An arginine, long and positively charged, stands beside a largely hydrophobic patch formed by two helices of the target, a bacterial NifU C-terminal domain-containing protein associated with iron-sulfur cluster assembly. A 92-residue minibinder was mutated against this site, and each round was compared with the best design so far, termed the parent sequence. All structures and binding effects described here were computed, and none was measured in a laboratory.

Target sequence: MCALFGDEPAGARSRRLKGDSVKERVQEVLETIRPALQADGGDIELVDVVDGVVKVRLVGACGGCPMSQLTLANGVERVLKQEIPEVVRVEPV

Starting binder: MKIIIKNKDGIVAELDVDPDNPFNRFADKNGRPLMFLPYSLAKKFIDELKKADDKEKMVREFFKKKGFPEKLIEKAASVFKDGDYEIIIEDN

In the starting model, binder Phe23 and Phe36 covered the hydrophobic patch, while binder Phe68, Pro69 and Leu72 gathered around target Pro35. Binder Asn21 formed a hydrogen bond to the arginine, target Arg78, and binder Arg25 formed a salt bridge with target Glu83. All mutations below were made in the binder.

## Round 1: position 23

Mutating phenylalanine 23 to leucine left predicted binding about the same. From its loop, the phenylalanine had contacted target Ile33, Ala36, Leu37, Leu72, Gly75 and Val76. Leucine kept Ile33, Gly75 and Val76 and added Val79, suggesting that the patch did not require an aromatic ring. The parent sequence was retained.

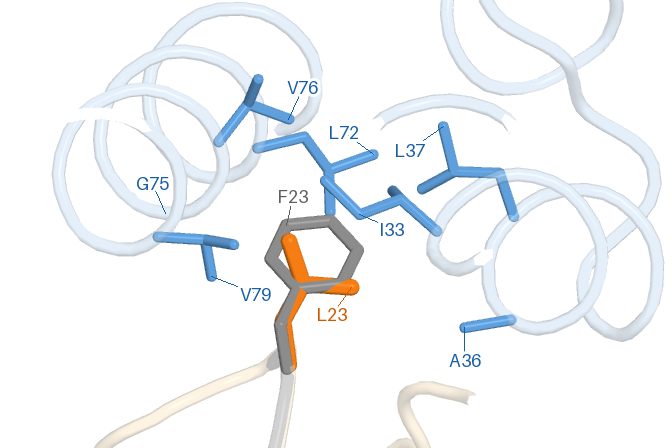
Phenylalanine 23 to leucine near target Ile33, Val76 and Val79, with the old side chain gray, the new one orange and target residues blue. Throughout, dashed lines are the polar contacts of just the one model drawn; the discussion ignores those that don't recur across predictions.

## Round 2: positions 23 and 68

Phenylalanine 23 to serine, together with phenylalanine 68 to arginine, gave a large predicted loss and was discarded. The variant could not be placed reliably on the target, so its contacts were unknown. Both loop mutations put polar groups where rings had covered nonpolar surface, at the central patch and at target Pro35, and either could have been responsible.

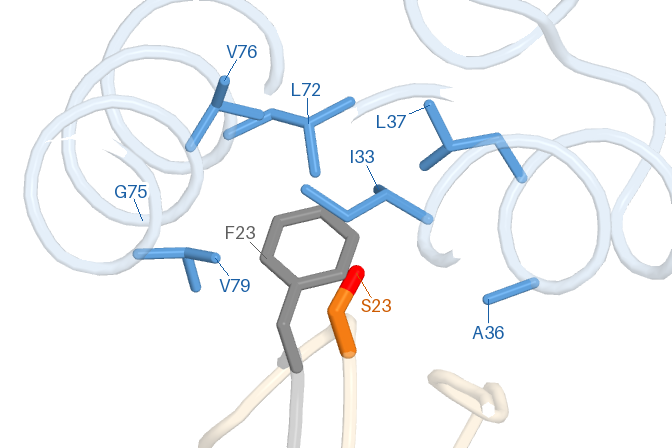
Phenylalanine 23 to serine beside target Ile33, Leu37, Leu72 and Val76.

## Round 3: positions 22, 23 and 36

Predicted binding was much weaker with proline 22 to glycine, phenylalanine 23 to leucine and phenylalanine 36 to methionine. No dependable bound arrangement emerged, and the set was dropped. Loop residue Pro22 had rested on target Leu72. Phe36, on the fourth strand, had lain against target Thr32, Ile33 and Val79, with a backbone hydrogen bond to Thr32. Since Leu23 alone was tolerated, the other mutations or their combination with it probably caused the loss.

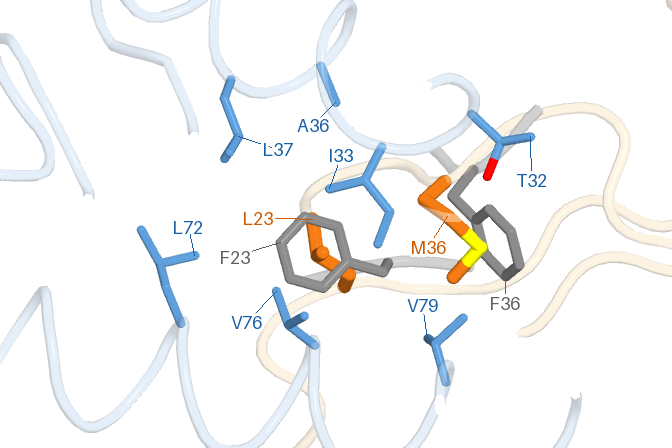
Phenylalanine 23 to leucine and phenylalanine 36 to methionine near target Thr32, Ile33 and Val79.

## Round 4: positions 35, 36 and 68

The combination of methionine 35 to tyrosine, phenylalanine 36 to valine and phenylalanine 68 to methionine was computed to be highly unfavorable. Its placement was uncertain, and it was rejected. Strand residue Met35 had only grazed target Thr32, whereas both phenylalanines had made clear contacts. Valine may have been too short to replace the ring at 36, although this mutation was not isolated.

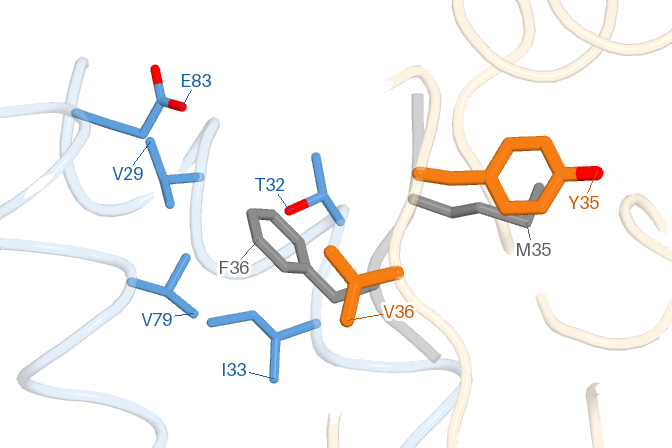
Phenylalanine 36 to valine and methionine 35 to tyrosine near target Thr32, Ile33 and Val79.

## Round 5: positions 22, 23 and 72

A variant with proline 22 to alanine, phenylalanine 23 to methionine and leucine 72 to methionine was expected to be a weaker binder and was not kept. The original loop residues had met the target's Leu72 and nearby surface, while the binder's own Leu72, on its third helix, had contacted target Pro35. The replacements were all nonpolar, so shape or flexibility may have mattered, but no reliable model of the complex was available to show this.

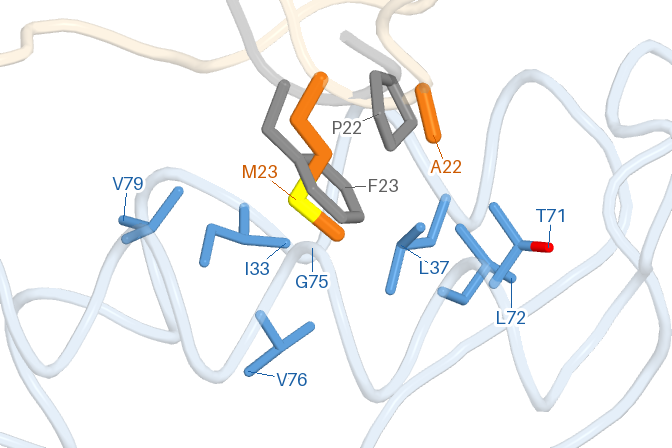
Phenylalanine 23 to methionine and proline 22 to alanine near target Thr71, Leu72 and Val76.

## Round 6: positions 21 and 34

Asparagine 21 to proline with leucine 34 to phenylalanine produced a predicted loss, leaving the parent sequence in place. The bound position was again unresolved. Proline could not supply the side-chain hydrogen bonding available to Asn21 near target Arg78, and it may have distorted the loop. Strand residue Leu34 had scarcely reached target Thr32, and the effect of enlarging it was unclear.

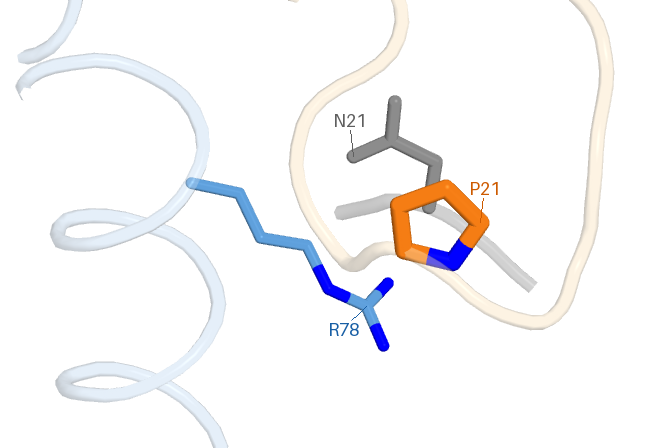
Asparagine 21 to proline beside target Arg78.

## Round 7: positions 35, 43 and 72

Methionine 35 to aspartate, lysine 43 to arginine and leucine 72 to isoleucine together made predicted binding far weaker. The variant lacked a trustworthy placement and was set aside. Lys43, on the first helix, had made no lasting target contact. A new charge near target Thr32 or altered branching against target Pro35 might have hurt, but the known contacts did not settle the cause.

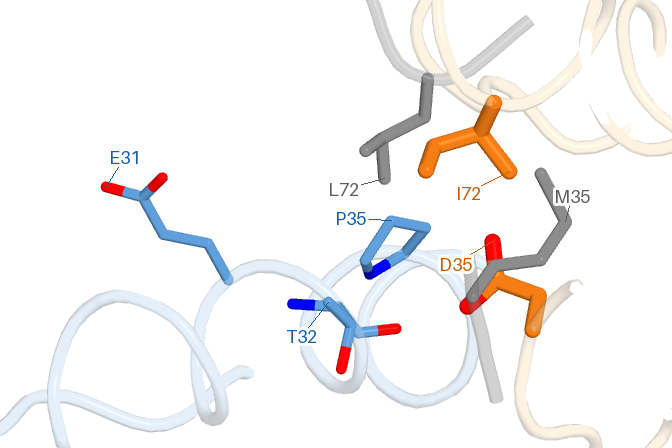
Leucine 72 to isoleucine and methionine 35 to aspartate near target Glu31, Thr32 and Pro35.

## Round 8: positions 23, 36 and 68

A large predicted loss followed phenylalanine 23 to methionine, phenylalanine 36 to leucine and phenylalanine 68 to leucine. The complex could not be modelled with confidence, and the starting design remained the parent sequence. These rings had covered both the central patch and target Pro35. Smaller nonpolar side chains may have filled that surface poorly when introduced together.

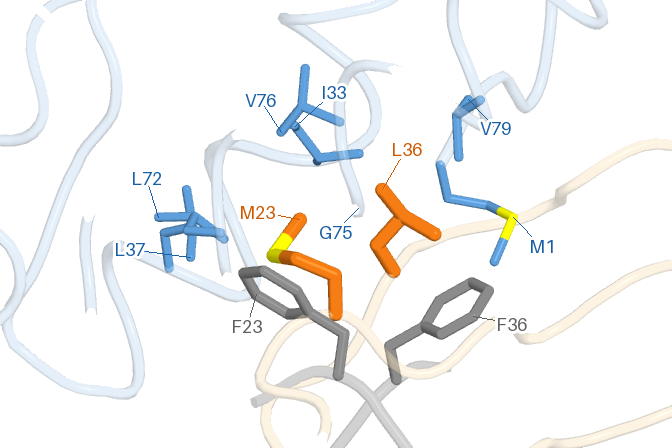
Phenylalanine 23 to methionine and phenylalanine 36 to leucine near target Ile33, Leu72 and Val79.

## Round 9: positions 16, 23 and 38

Aspartate 16 to glutamate, phenylalanine 23 to isoleucine and proline 38 to threonine yielded a predicted gain, and this variant became the parent sequence. On the second strand, Asp16 had made no steady contact, but the longer glutamate formed a salt bridge with target Arg78, while the hydrogen bond from binder Asn21 disappeared. Ile23 covered a smaller area than phenylalanine, contacting target Ile33, Leu72 and Val76.

Loop residue Thr38 kept proline's contact with target Ala36 and also packed against and hydrogen-bonded to target Asp40. Binder Leu41 newly reached target Ala36. The added polar pairings offered a plausible explanation, though no single mutation could be credited.

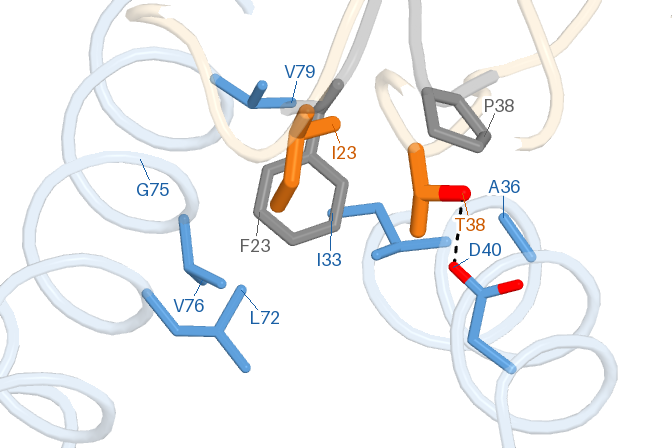
Phenylalanine 23 to isoleucine and proline 38 to threonine near target Ile33, Ala36, Asp40 and Val76.

## Round 10: positions 16 and 38

Glutamate 16 to aspartate and threonine 38 to proline were jointly computed to be unfavorable, so Glu16 and Thr38 were retained. These reversions removed the salt bridge to target Arg78, the hydrogen bond to target Asp40 and the contact of binder Leu41 with target Ala36. Proline still lay against target Ala36, Ala39 and Asp40, but had no hydroxyl to donate. With Ile23 unchanged, the comparison supported the value of the pair without separating its members.

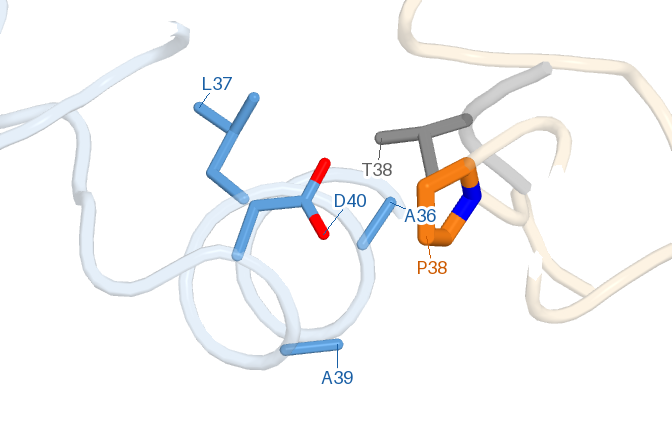
Threonine 38 to proline beside target Ala36, Leu37, Ala39 and Asp40.

## Round 11: position 22

With proline 22 to glycine alone, predicted binding was stronger, and the mutation was carried forward. In the parent sequence, proline had packed against target Thr71, Leu72 and Gly75, which glycine only brushed. The contacts therefore did not explain the gain. A freer backbone may have helped this version of the loop settle, although the same mutation had been part of the unfavorable combination in round 3.

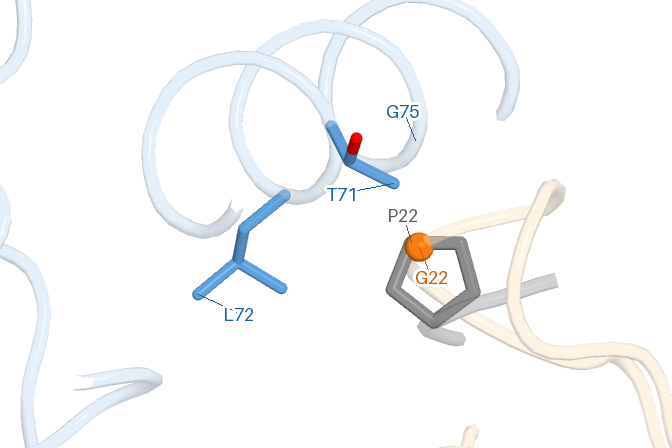
Proline 22 to glycine near target Thr71, Leu72 and Gly75.

## Round 12: positions 21 and 25

The variant carrying asparagine 21 to lysine and arginine 25 to isoleucine was expected to be a stronger binder and became the new parent sequence. By this stage, Asn21 only skimmed target Thr71, Gly75 and Arg78, and Arg25, on the third strand, hardly reached target Gln82. Ile25 packed against target Val79, while binder Ile23 lost its contact with target Ile33. Lys21 lay along target Arg78 despite their like charges. Added packing may have outweighed that repulsion, but neither mutation was tested alone.

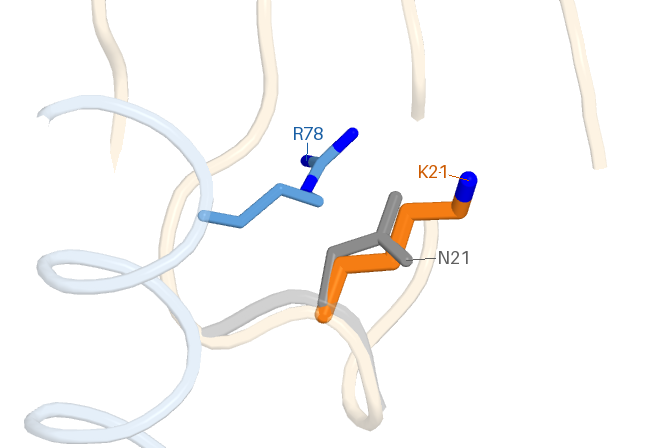
Asparagine 21 to lysine beside target Arg78.

## Round 13: positions 37, 41 and 47

Leucine 37 to methionine, leucine 41 to methionine and aspartate 47 to glutamate led to weaker predicted binding and were not adopted. On the first helix, Leu41 had covered target Ala36 and Ala39, but methionine kept only Ala36. Binder Thr38 also lost its contact with target Leu37. Strand position 37 remained marginal and helix position 47 stayed clear of the target, so thinner packing near the alanines was the likeliest explanation.

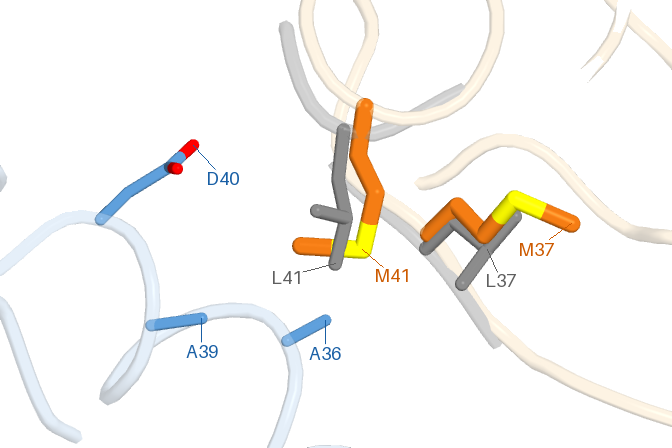
Leucine 41 to methionine and leucine 37 to methionine near target Ala36, Ala39 and Asp40.

## Round 14: positions 16, 20 and 41

The predicted loss was large for glutamate 16 to tryptophan, aspartate 20 to isoleucine and leucine 41 to tryptophan. No reliable complex was obtained, and the parent sequence stood. Trp16 could not form a salt bridge with target Arg78, and Trp41 may have been too bulky against target Ala36 and Ala39. Loop residue Asp20 had made only slight contact with target Thr71.

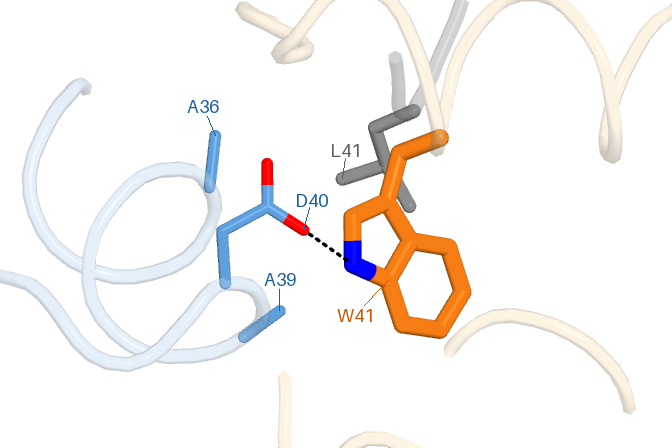
Leucine 41 to tryptophan near target Ala36, Ala39 and Asp40.

## Round 15: position 82

Aspartate 82 to glutamate was computed to be roughly neutral and was not carried forward. Neither side chain made steady contact with the target from this loop, consistent with a conservative mutation away from the interface.

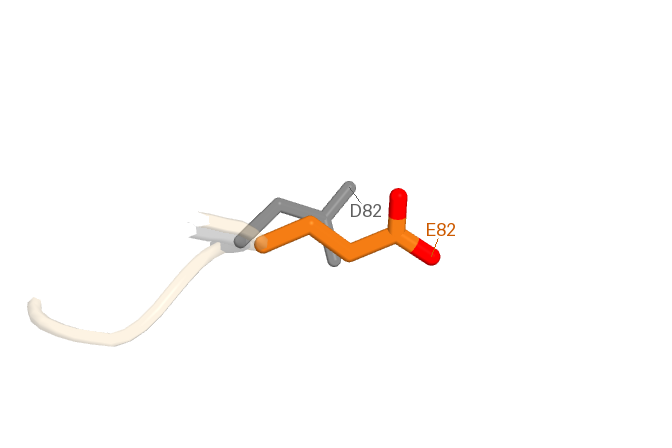
Aspartate 82 to glutamate, with no target residue close enough to be drawn.

## Round 16: position 40

Predicted binding was essentially unchanged by serine 40 to lysine, and the parent sequence was kept. On the first helix, serine had only grazed target Asp40. Lysine packed against it, but formed no salt bridge despite the opposite charge. Binder Ile25 gained contact with target Arg78 as binder Lys21 lost it, suggesting a rearrangement with little net benefit.

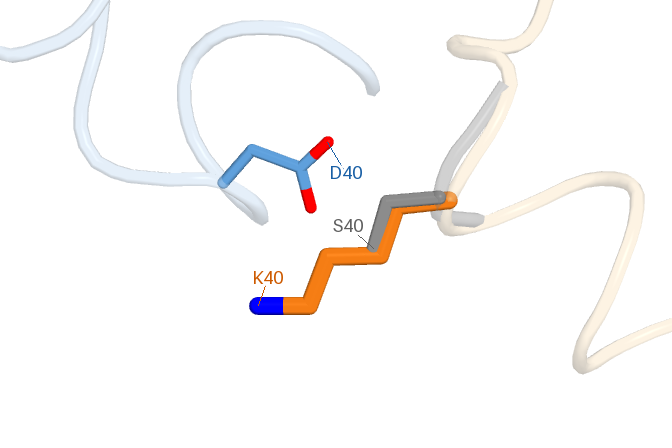
Serine 40 to lysine beside target Asp40.

## The resulting design

The best design came from round 12 and differed from the start at Glu16, Lys21, Gly22, Ile23, Ile25 and Thr38. Its predicted binding was much stronger than that of the starting design, and its interface was modelled with confidence.

Final binder: MKIIIKNKDGIVAELEVDPDKGINIFADKNGRPLMFLTYSLAKKFIDELKKADDKEKMVREFFKKKGFPEKLIEKAASVFKDGDYEIIIEDN

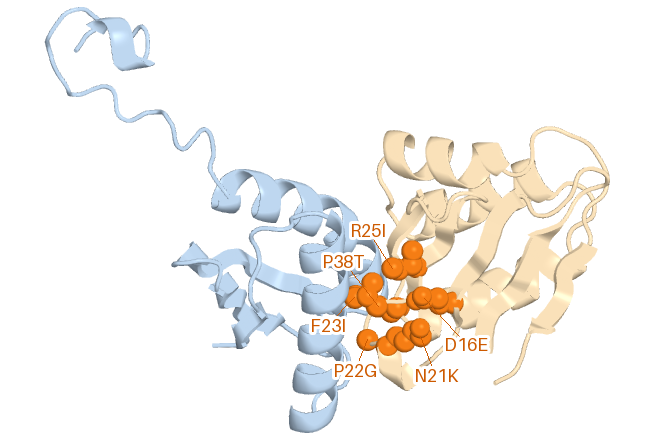
The final complex, with the target pale blue, the binder pale orange and side chains that differ from the start shown as orange spheres.

## What the predictions favored

The predictions favored a hydrophobic center. Binder Ile23 covered target Leu72, Gly75, Val76 and Val79, and its backbone hydrogen-bonded to target Arg78. Binder Ile25 met target Val79, and binder Phe36 covered target Thr32, Ile33 and Val79. Position 23 accepted phenylalanine, leucine or isoleucine, and glycine was preferred to proline beside Ile23. Nonpolar side chains also suited the flank, with binder Phe68 and Pro69 on target Pro35, binder Leu72 on target Thr32, and binder Leu41 on target Ala36 and Ala39.

At the edges, the predictions favored the pairing of a long acidic side chain at binder position 16, reaching target Arg78, with a small hydroxyl side chain at 38, bonding to target Asp40. Lys21 was accepted beside target Arg78, but this did not establish a preference for positive charge there.

Every variant that replaced binder Phe36, Phe68 or Leu41, or put serine or methionine at 23, had weaker predicted binding. Those mutations always came with others, so they were choices to avoid provisionally rather than individually established causes.